# Mutations in an antibody Fv designed against TsaE

The target was tRNA threonylcarbamoyladenosine biosynthesis protein TsaE from *Treponema pallidum*.

Target sequence: MRCVSRSAQDTARWGTVVGRLLEEGSVVVLQGALAAGKTCFVKGLALGLGIQEEITSPTFTLLAVYHGRLTLYHMDVYRLASLEDFFDIGAQECVYGTGVCVIEWGERVASELPEYTVTISLRVLADGNREITVA

Starting heavy chain (HC) and light chain (LC), each numbered sequentially: VH: EVQLVQSGAEVKKPGSSVKVSCKASGGSFSDSEFSWVRQAPGQGLEWMGVIDADSGNTDYAQKFQGRVTITADESTSTAYMELSSLRSEDTAVYYCARLIKGDSPEDYYYWGQGTLVTVSS VL: NFMLTQPHSVSESPGKTVTISCTRSSGSFKLYGVQWYQQRPGSAPTTVIYRNSNRPSGVPDRFSGSIDSSSNSASLTISGLKTEDEADYYCQSDGGSKQNEVFGGGTKLTVL

A model of the two together, with the target as the first chain:
């Protein structure tokens, strides 16, 4: 799936669409980064999961857990030095459990993720709009 | 070329506050983390805190929690560290250090020149 | 809480090889990695090793870094020592919230 976002509101709306479609055990890699685009998308995704808490990036804590119609495990793996240690931080339950796992910078651990992992990419287009790709 | 230029040396009285600036050039400001690290005379490096310029999220060392505030202003490409309730033991050189995420050649800390803050009566 | 422990000082002759150790008290160097900084007297630190073993552009290849997961330790190795290598060297790693950039106590390298 590929779509074009024209605003922060539009990006959040696409996040909500994706969040409503996520099922138990879903694993999502979020890659590409415009500051407003990533934050807006994750907030929308959380809304699609029925999460009422304010979403903040786990930049320094590595993992944040939220509860909605499914549990959201929100991870940021940028600071990990080794691929092999990804699961030593408790990622096993996040990735292979019954909730939804959203991993910022998840391409860094892609070889450790299940085949059914969904990749969401944000790319800036020449006209300044965003392209959102779901694979 | 990545450069970090810090504000000039300051002399402060106990009980006051200091705000040090760190102007960044080169690379994406919003893809950056800015850390503040101090070094008292003759001592080692001591981490104070960090800000993710993208999210505005901060994390402070326990020792400085409640006294330090770190901010980032994308419009001026400048990070700031403010330390309140100064004491003589806060006399140190204060460094900013910048990490630009997502680019291997720039995926390490660049350091500012340091700012001497002297706290004396 | 974790600590990084370095020897206070090391010395070696020009042309020889020196290794500076850094031991992590808890949590994994394998997970968080190690950075190494060089600080010459009166100067700001500069990065000489990042993500365990990578060198910034302009750092000579005689600087190398490694980690040993079994002992939870890191090493900075400097071969072909030059007098200009005389400096303080700090290891640094992360430990999560409130401990995101913990430094070792530093090692003074003397080149005699």
């Amino acid at each position: 799936m590929r779509c074009v976002s024209r605003s922060a509101q539009d990006t959040a709306r696409w996040g909500t669409v994706v969040g409503r479609l996520l099922e138990e055990g879903s694993v999502v890699v979020l890659q590409g980064a415009l500051a407003a685009g990533k934050t807006c998308f994750v907030k929308g995704l959380a809304l699609g999961l029925g999460i009422q808490e304010e979403i903040t990036s786990p930049t320094f804590t590595l993992l944040a857990v939220y509860h909605g119609r499914l549990t959201l495990y929100h991870m940021d793996v940028y600071r990990l030095a080794s691929l092999e240690d990804f699961f030593d931080i408790g990622a096993q339950e996040c990735v292979y459990g019954t909730g939804v796992c959203v991993i910022e910078w998840g391409e860094r651990v892609a070889s450790e993720l299940p085949e059914y992992t969904v990749t969401i990419s944000l790319r800036v287009l020449a006209d300044g709009n965003r392209e959102i790709t779901v694979a | 070329e990545v450069q970090l230029v810090q504000s000039g040396a300051e002399v402060k009285k106990p009980g006051s506050s200091v705000k040090v600036s760190c102007k960044a050039s080169g690379g994406s400001f919003s893809d950056s983390e800015f850390s503040w690290v101090r070094q008292a005379p003759g001592q080692g490096l001591e981490w104070m805190g960090v800000i993710d310029a993208d999210s505005g999220n901060t994390d402070y060392a326990q020792k400085f929690q409640g006294r330090v505030t770190i901010t980032a202003d994308e419009s001026t490409s400048t990070a700031y560290m403010e330390l309140s309730s100064l004491r003589s033991e806060d006399t140190a050189v204060y460094y900013c250090a910048r990490l630009i995420k997502g680019d291997s050649p720039e995926d390490y800390y660049y350091w500012g020149q340091g700012t001497l803050v002297t706290v004396s009566s | 809480n974790f600590m990084l422990t370095q020897p206070h000082s090391v010395s070696e002759s020009p042309g020889k090889t020196v290794t500076i150790s850094c031991t992590r008290s808890s949590g994994s160097f394998k997970l968080y990695g190690v950075q190494w900084y060089q600080q010459r007297p009166g100067s700001a630190p500069t990065t000489v090793i990042y993500r365990n073993s990578n060198r910034p552009s302009g750092v000579p290849d005689r600087f190398s870094g490694s980690i040993d997961s079994s002992s939870n330790s890191a090493s900075l190795t400097i071969s072909g020592l030059k007098t200009e290598d005389e400096a303080d060297y700090y290891c640094q790693s992360d430990g999560g919230s409130k401990q995101n950039e913990v430094f070792g106590g530093g090692t003074k390298l003397t080149v005699l």

All structures and binding outcomes described here were predicted by a computational model, and none was measured.

## LC R51F

The first variant replaced LC R51 in CDR-L2 with phenylalanine. The arginine's contacts were unknown because the starting design could not be placed reliably on the target. The mutation was predicted to diminish binding and was dropped. Placement remained uncertain, leaving no structural explanation.

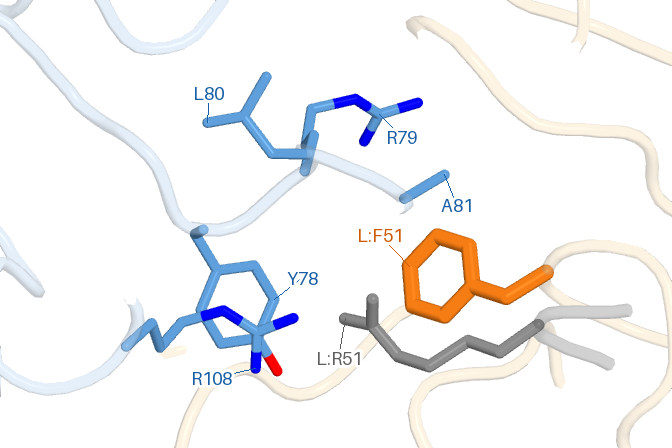
LC R51F near target Y78, R79, L80, A81 and R108, with the old side chain gray, the new one orange and target residues blue. Dashes in these pictures mark polar contacts in a single prediction; the text follows the consensus of the predictions, so the two can differ.

## LC R51I

The same arginine, still without defined partners, was changed to isoleucine. This variant scored below the starting design and also lacked a dependable pose. Both hydrophobic replacements had lost, tentatively suggesting a preference for a polar or charged residue.

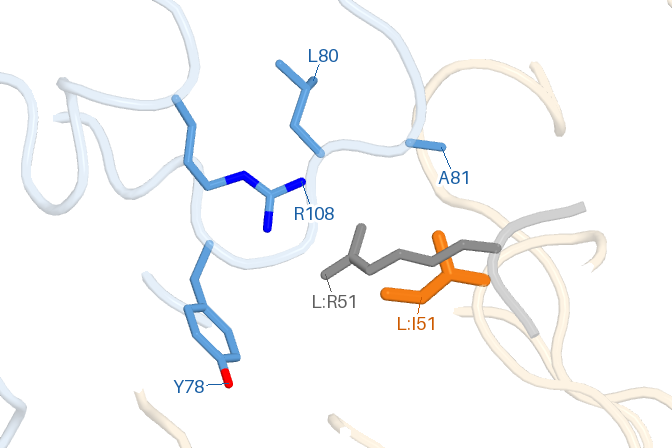
LC R51I near target Y78, L80, A81 and R108.

## LC N100A

Alanine replaced LC N100 in CDR-L3, whose contacts were likewise undefined. The mutation was predicted to boost binding, and the variant became the running best. A credible pose emerged, with LC A100 resting against target F60 and hydrogen bonding through its backbone to target R79. A small nonpolar side chain probably suited the aromatic ring better than an amide did.

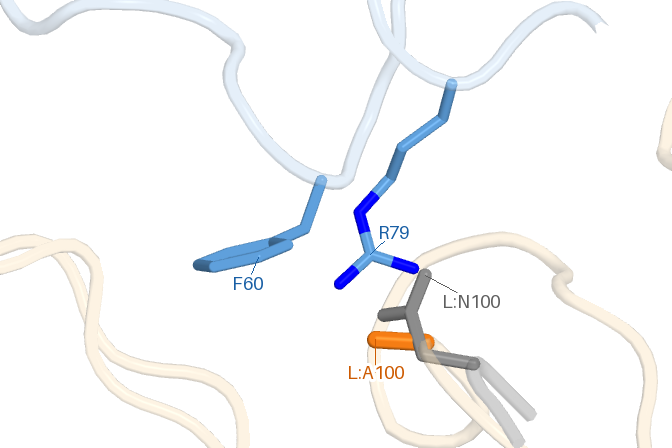
LC N100A with target F60 and R79.

## LC L31I

LC L31 in CDR-L1, here changed to isoleucine, had contacted target L80, D85 and I89 and made backbone hydrogen bonds to A81 and D85. The mutation was expected to reduce affinity and was discarded. Isoleucine retained only the A81 bond and the I89 contact, and the salt bridge from LC K30 to target E84 disappeared. Branching nearer the backbone may have fitted this surface poorly.

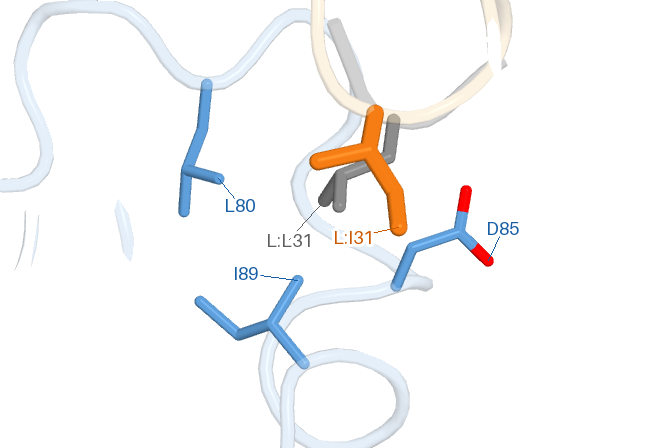
LC L31I with target L80, D85 and I89.

## HC K101D

Aspartate replaced HC K101, a CDR-H3 residue that lay against target Y78 and W105. The variant scored far below the running best and could no longer be positioned reliably. A short acidic side chain was probably a poor substitute for a long cationic one beside these aromatic rings.

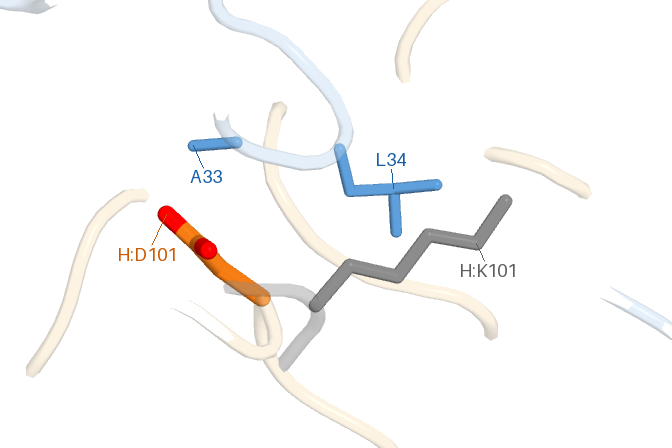
HC K101D near target A33 and L34, with the old binder laid onto the new pose.

## LC Q99E

LC Q99 in CDR-L3, which had no persistent target contact, became glutamate. By the model, this variant was less likely to bind than the running best. The glutamate found no partner either. HC D59 lost contact with target F60 while other HC contacts formed, so the structure offered no clear cause.

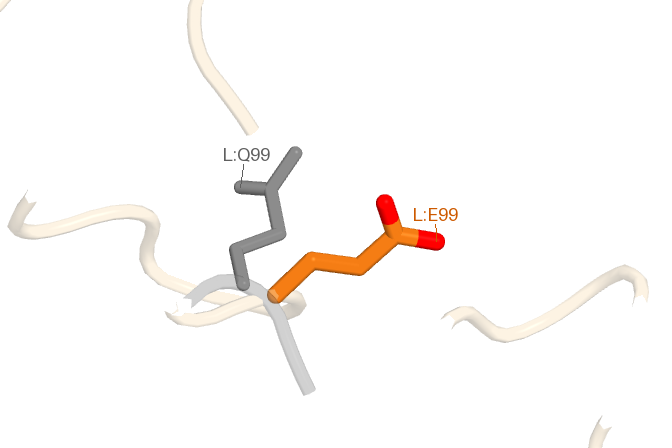
LC Q99E, with no target residue close enough to be drawn.

## HC K101M

Methionine was next substituted for HC K101, the lysine against target Y78 and W105. The mutation was predicted to diminish binding sharply, and lysine was retained. No trustworthy pose remained. Since methionine offers similar length without charge, this result and that for aspartate suggested a need for the positive charge, perhaps for cation–π interactions.

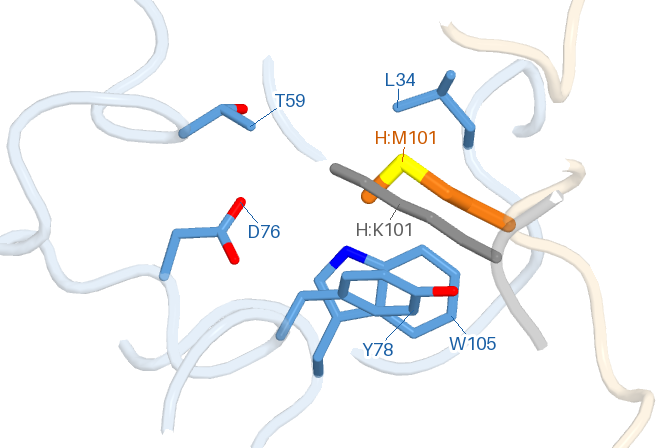
HC K101M with target L34, T59, D76, Y78 and W105.

## LC D94F

Phenylalanine replaced LC D94 in CDR-L3, which had formed a salt bridge with target R79. The mutation was expected to enhance affinity and joined LC N100A in the running best. The ring packed against R79, and the backbone of HC G102 gained a hydrogen bond to target Y78. An aromatic face may have engaged the arginine at a lower desolvation cost than a carboxylate.

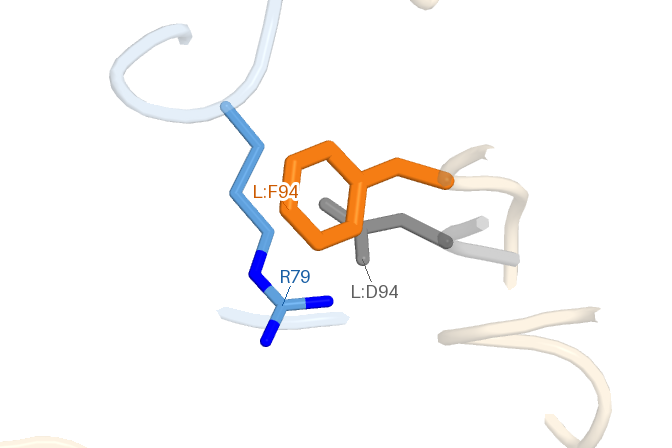
LC D94F with target R79.

## LC S97G

LC S97 in CDR-L3, which only grazed target F60 and T61, was changed to glycine. The variant scored below the running best. Glycine kept a marginal contact with T61, and among several shifts elsewhere, LC A100 lost its backbone bond to target R79. Added flexibility may have loosened the loop in this sequence context.

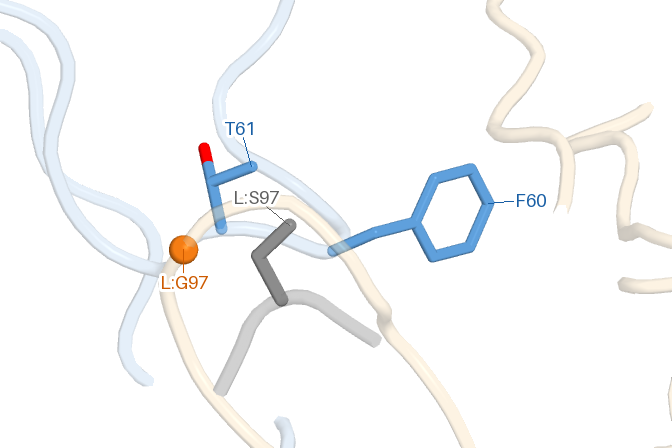
LC S97G with target F60 and T61.

## HC G102Q

Glutamine replaced HC G102 in CDR-H3, whose backbone was hydrogen bonded to target Y78. The mutation was expected to reduce affinity and was not kept. That bond survived and LC K30 gained salt bridges, but HC D52 lost its packing against target T59 and F60, and HC N57 its bond to target S57. The added bulk possibly shifted CDR-H2 away from the target.

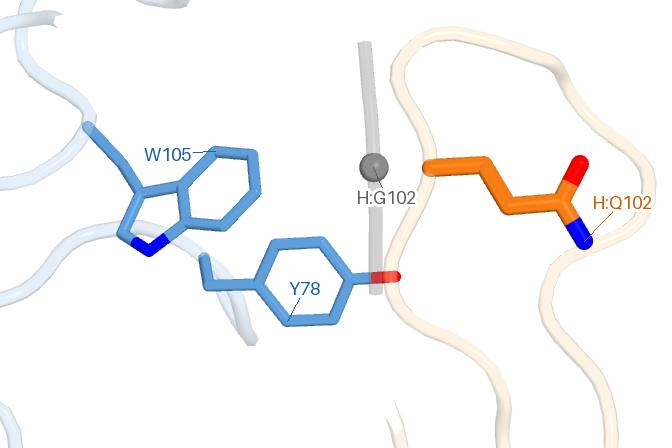
HC G102Q with target Y78 and W105.

## LC S28H

LC S28 in CDR-L1, a hydrogen-bonding partner of target D85, became histidine. The variant scored about level with the running best, which stayed unchanged. Histidine lay against target D88 instead, and this new contact may have helped offset the lost bond.

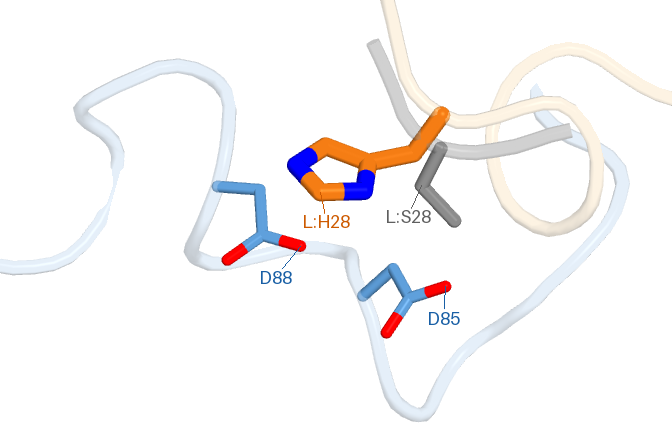
LC S28H with target D85 and D88.

## HC D31L, LC L31S and LC S97G

This variant combined HC D31L in CDR-H1 with LC L31S and LC S97G. HC D31 had contacted target L34, LC L31 had packed against target L80 and D85 with a backbone bond to A81, and LC S97 had brushed target F60 and T61. The combination was predicted to diminish binding and was set aside.

HC L31 merely grazed target A33, LC S31 kept only the A81 bond, and LC G97 remained peripheral. Lost packing, including that of HC E33 against target F60, may have contributed, but no single mutation could be blamed.

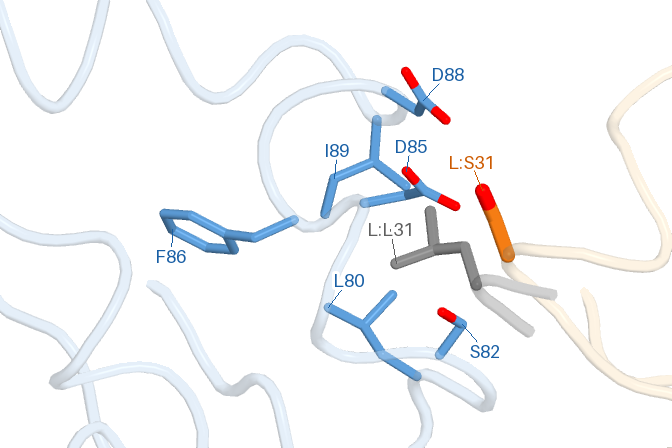
LC L31S with target L80, S82, D85, F86, D88 and I89.

## HC I51M

Methionine replaced HC I51 in CDR-H2, which scarcely reached target F60. Predicted binding was essentially unchanged, and isoleucine stayed. Methionine made the same faint contact, suggesting that this side chain contributed little to the interface.

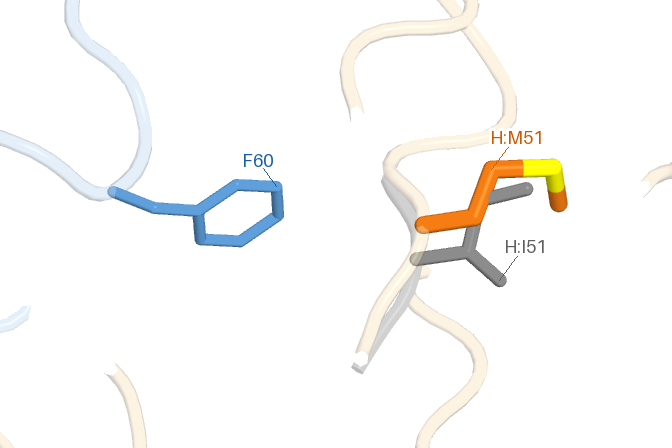
HC I51M with target F60.

## HC N57K

HC N57 in CDR-H2, hydrogen bonded to the backbone of target S57, was changed to lysine. By the model, the variant was about as likely to bind as the running best, and it was not adopted. Lysine preserved the bond and added packing against S57, so either polar side chain apparently served.

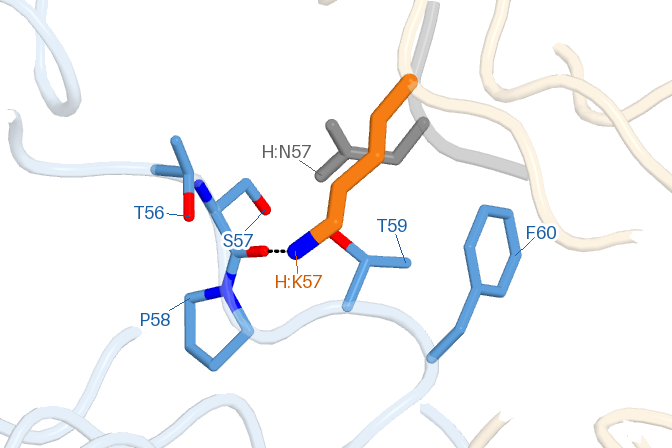
HC N57K with target T56, S57, P58, T59 and F60.

## HC D59I

Isoleucine replaced HC D59, a CDR-H2 residue resting against target F60. The variant scored below the running best. Isoleucine still touched F60, but LC A100 lost both its F60 contact and its bond to target R79. The branched side chain may have crowded a site shared by the two chains.

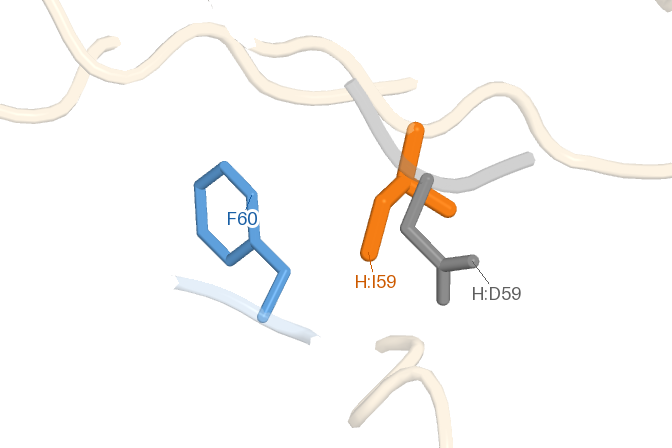
HC D59I with target F60.

## LC L31S, LC S97G and LC Q99E

LC L31S, LC S97G and LC Q99E were introduced together. The leucine had contacted target L80, A81 and D85, the serine had skimmed target F60 and T61, and the glutamine had no stable partner. The combination was expected to enhance affinity, and all three mutations entered the running best.

LC S31 kept the backbone bond to target A81, added hydrogen bonds to the backbones of S82 and D85, and both bonded to and packed against D85 itself. LC S28 and LC Y32 also gained contacts with D85, whereas LC G97 and LC E99 made no lasting target contact. This polar network was a plausible source of the gain. However, each mutation had appeared in a losing variant, and serine had not formed the network before, so the benefit seemed to depend on the combination.

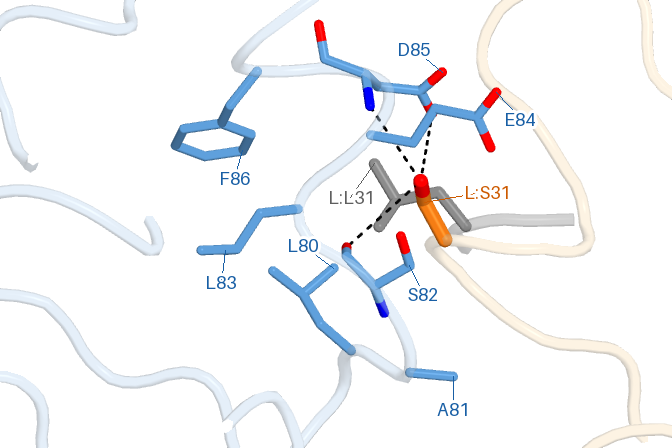
LC L31S with the target segment from L80 to F86.

## HC S104D

HC S104 in CDR-H3, which had no consistent target contact, became aspartate. Expected affinity was about the same, and the running best was retained. Aspartate also stayed clear of the target, which probably explained the tolerance.

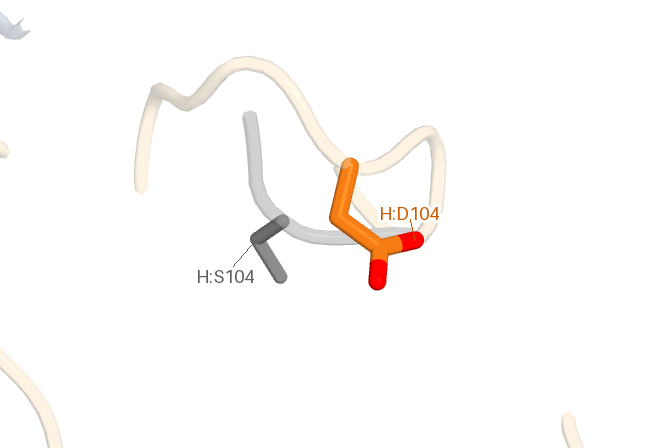
HC S104D, with no target residue near enough to be shown.

## The final design

The overall best design carried LC L31S, D94F, S97G, Q99E and N100A, with the HC unchanged. It scored far above the starting design, although its predicted interface was only moderately confident.

Final sequences: VH: EVQLVQSGAEVKKPGSSVKVSCKASGGSFSDSEFSWVRQAPGQGLEWMGVIDADSGNTDYAQKFQGRVTITADESTSTAYMELSSLRSEDTAVYYCARLIKGDSPEDYYYWGQGTLVTVSS VL: NFMLTQPHSVSESPGKTVTISCTRSSGSFKSYGVQWYQQRPGSAPTTVIYRNSNRPSGVPDRFSGSIDSSSNSASLTISGLKTEDEADYYCQSFGGGKEAEVFGGGTKLTVL

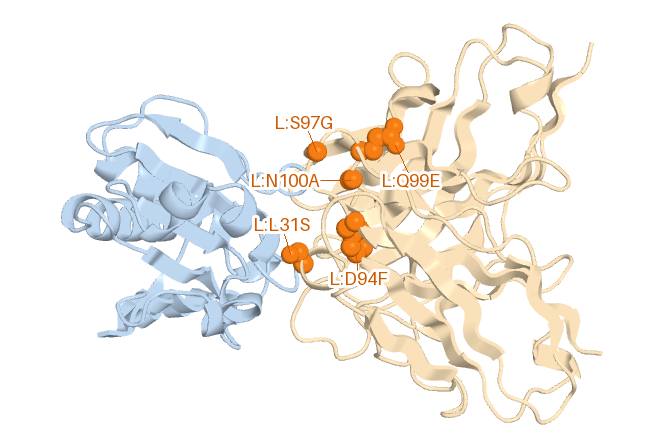
The final complex, with the target pale blue, the binder pale orange and side chains that differ from the start as orange spheres.

## What the predictions favored

Around target F60 and R79, the predictions favored a small nonpolar residue at LC position 100 and an aromatic one at LC position 94, with acidic HC E33 and LC E101 supplying salt bridges to R79. HC E33, V50, D52, N57 and D59 surrounded F60. At target Y78 and W105, the strongest preference was for the long, positively charged HC K101, while HC D107 bonded to Y78 and paired with target R108. Along target A81 to D85, the favored CDR-L1 was polar, with LC K30 facing E84 and serines at LC positions 28 and 31 bonding to D85. LC S31, however, was favored only alongside LC G97 and E99.

The predictions argued against removing the positive charge at HC position 101, placing hydrophobic residues at LC position 51, using isoleucine at LC position 31 or HC position 59, and enlarging HC G102 to glutamine. LC S97G and LC Q99E each lost when tried alone, so they were best judged as parts of a combination.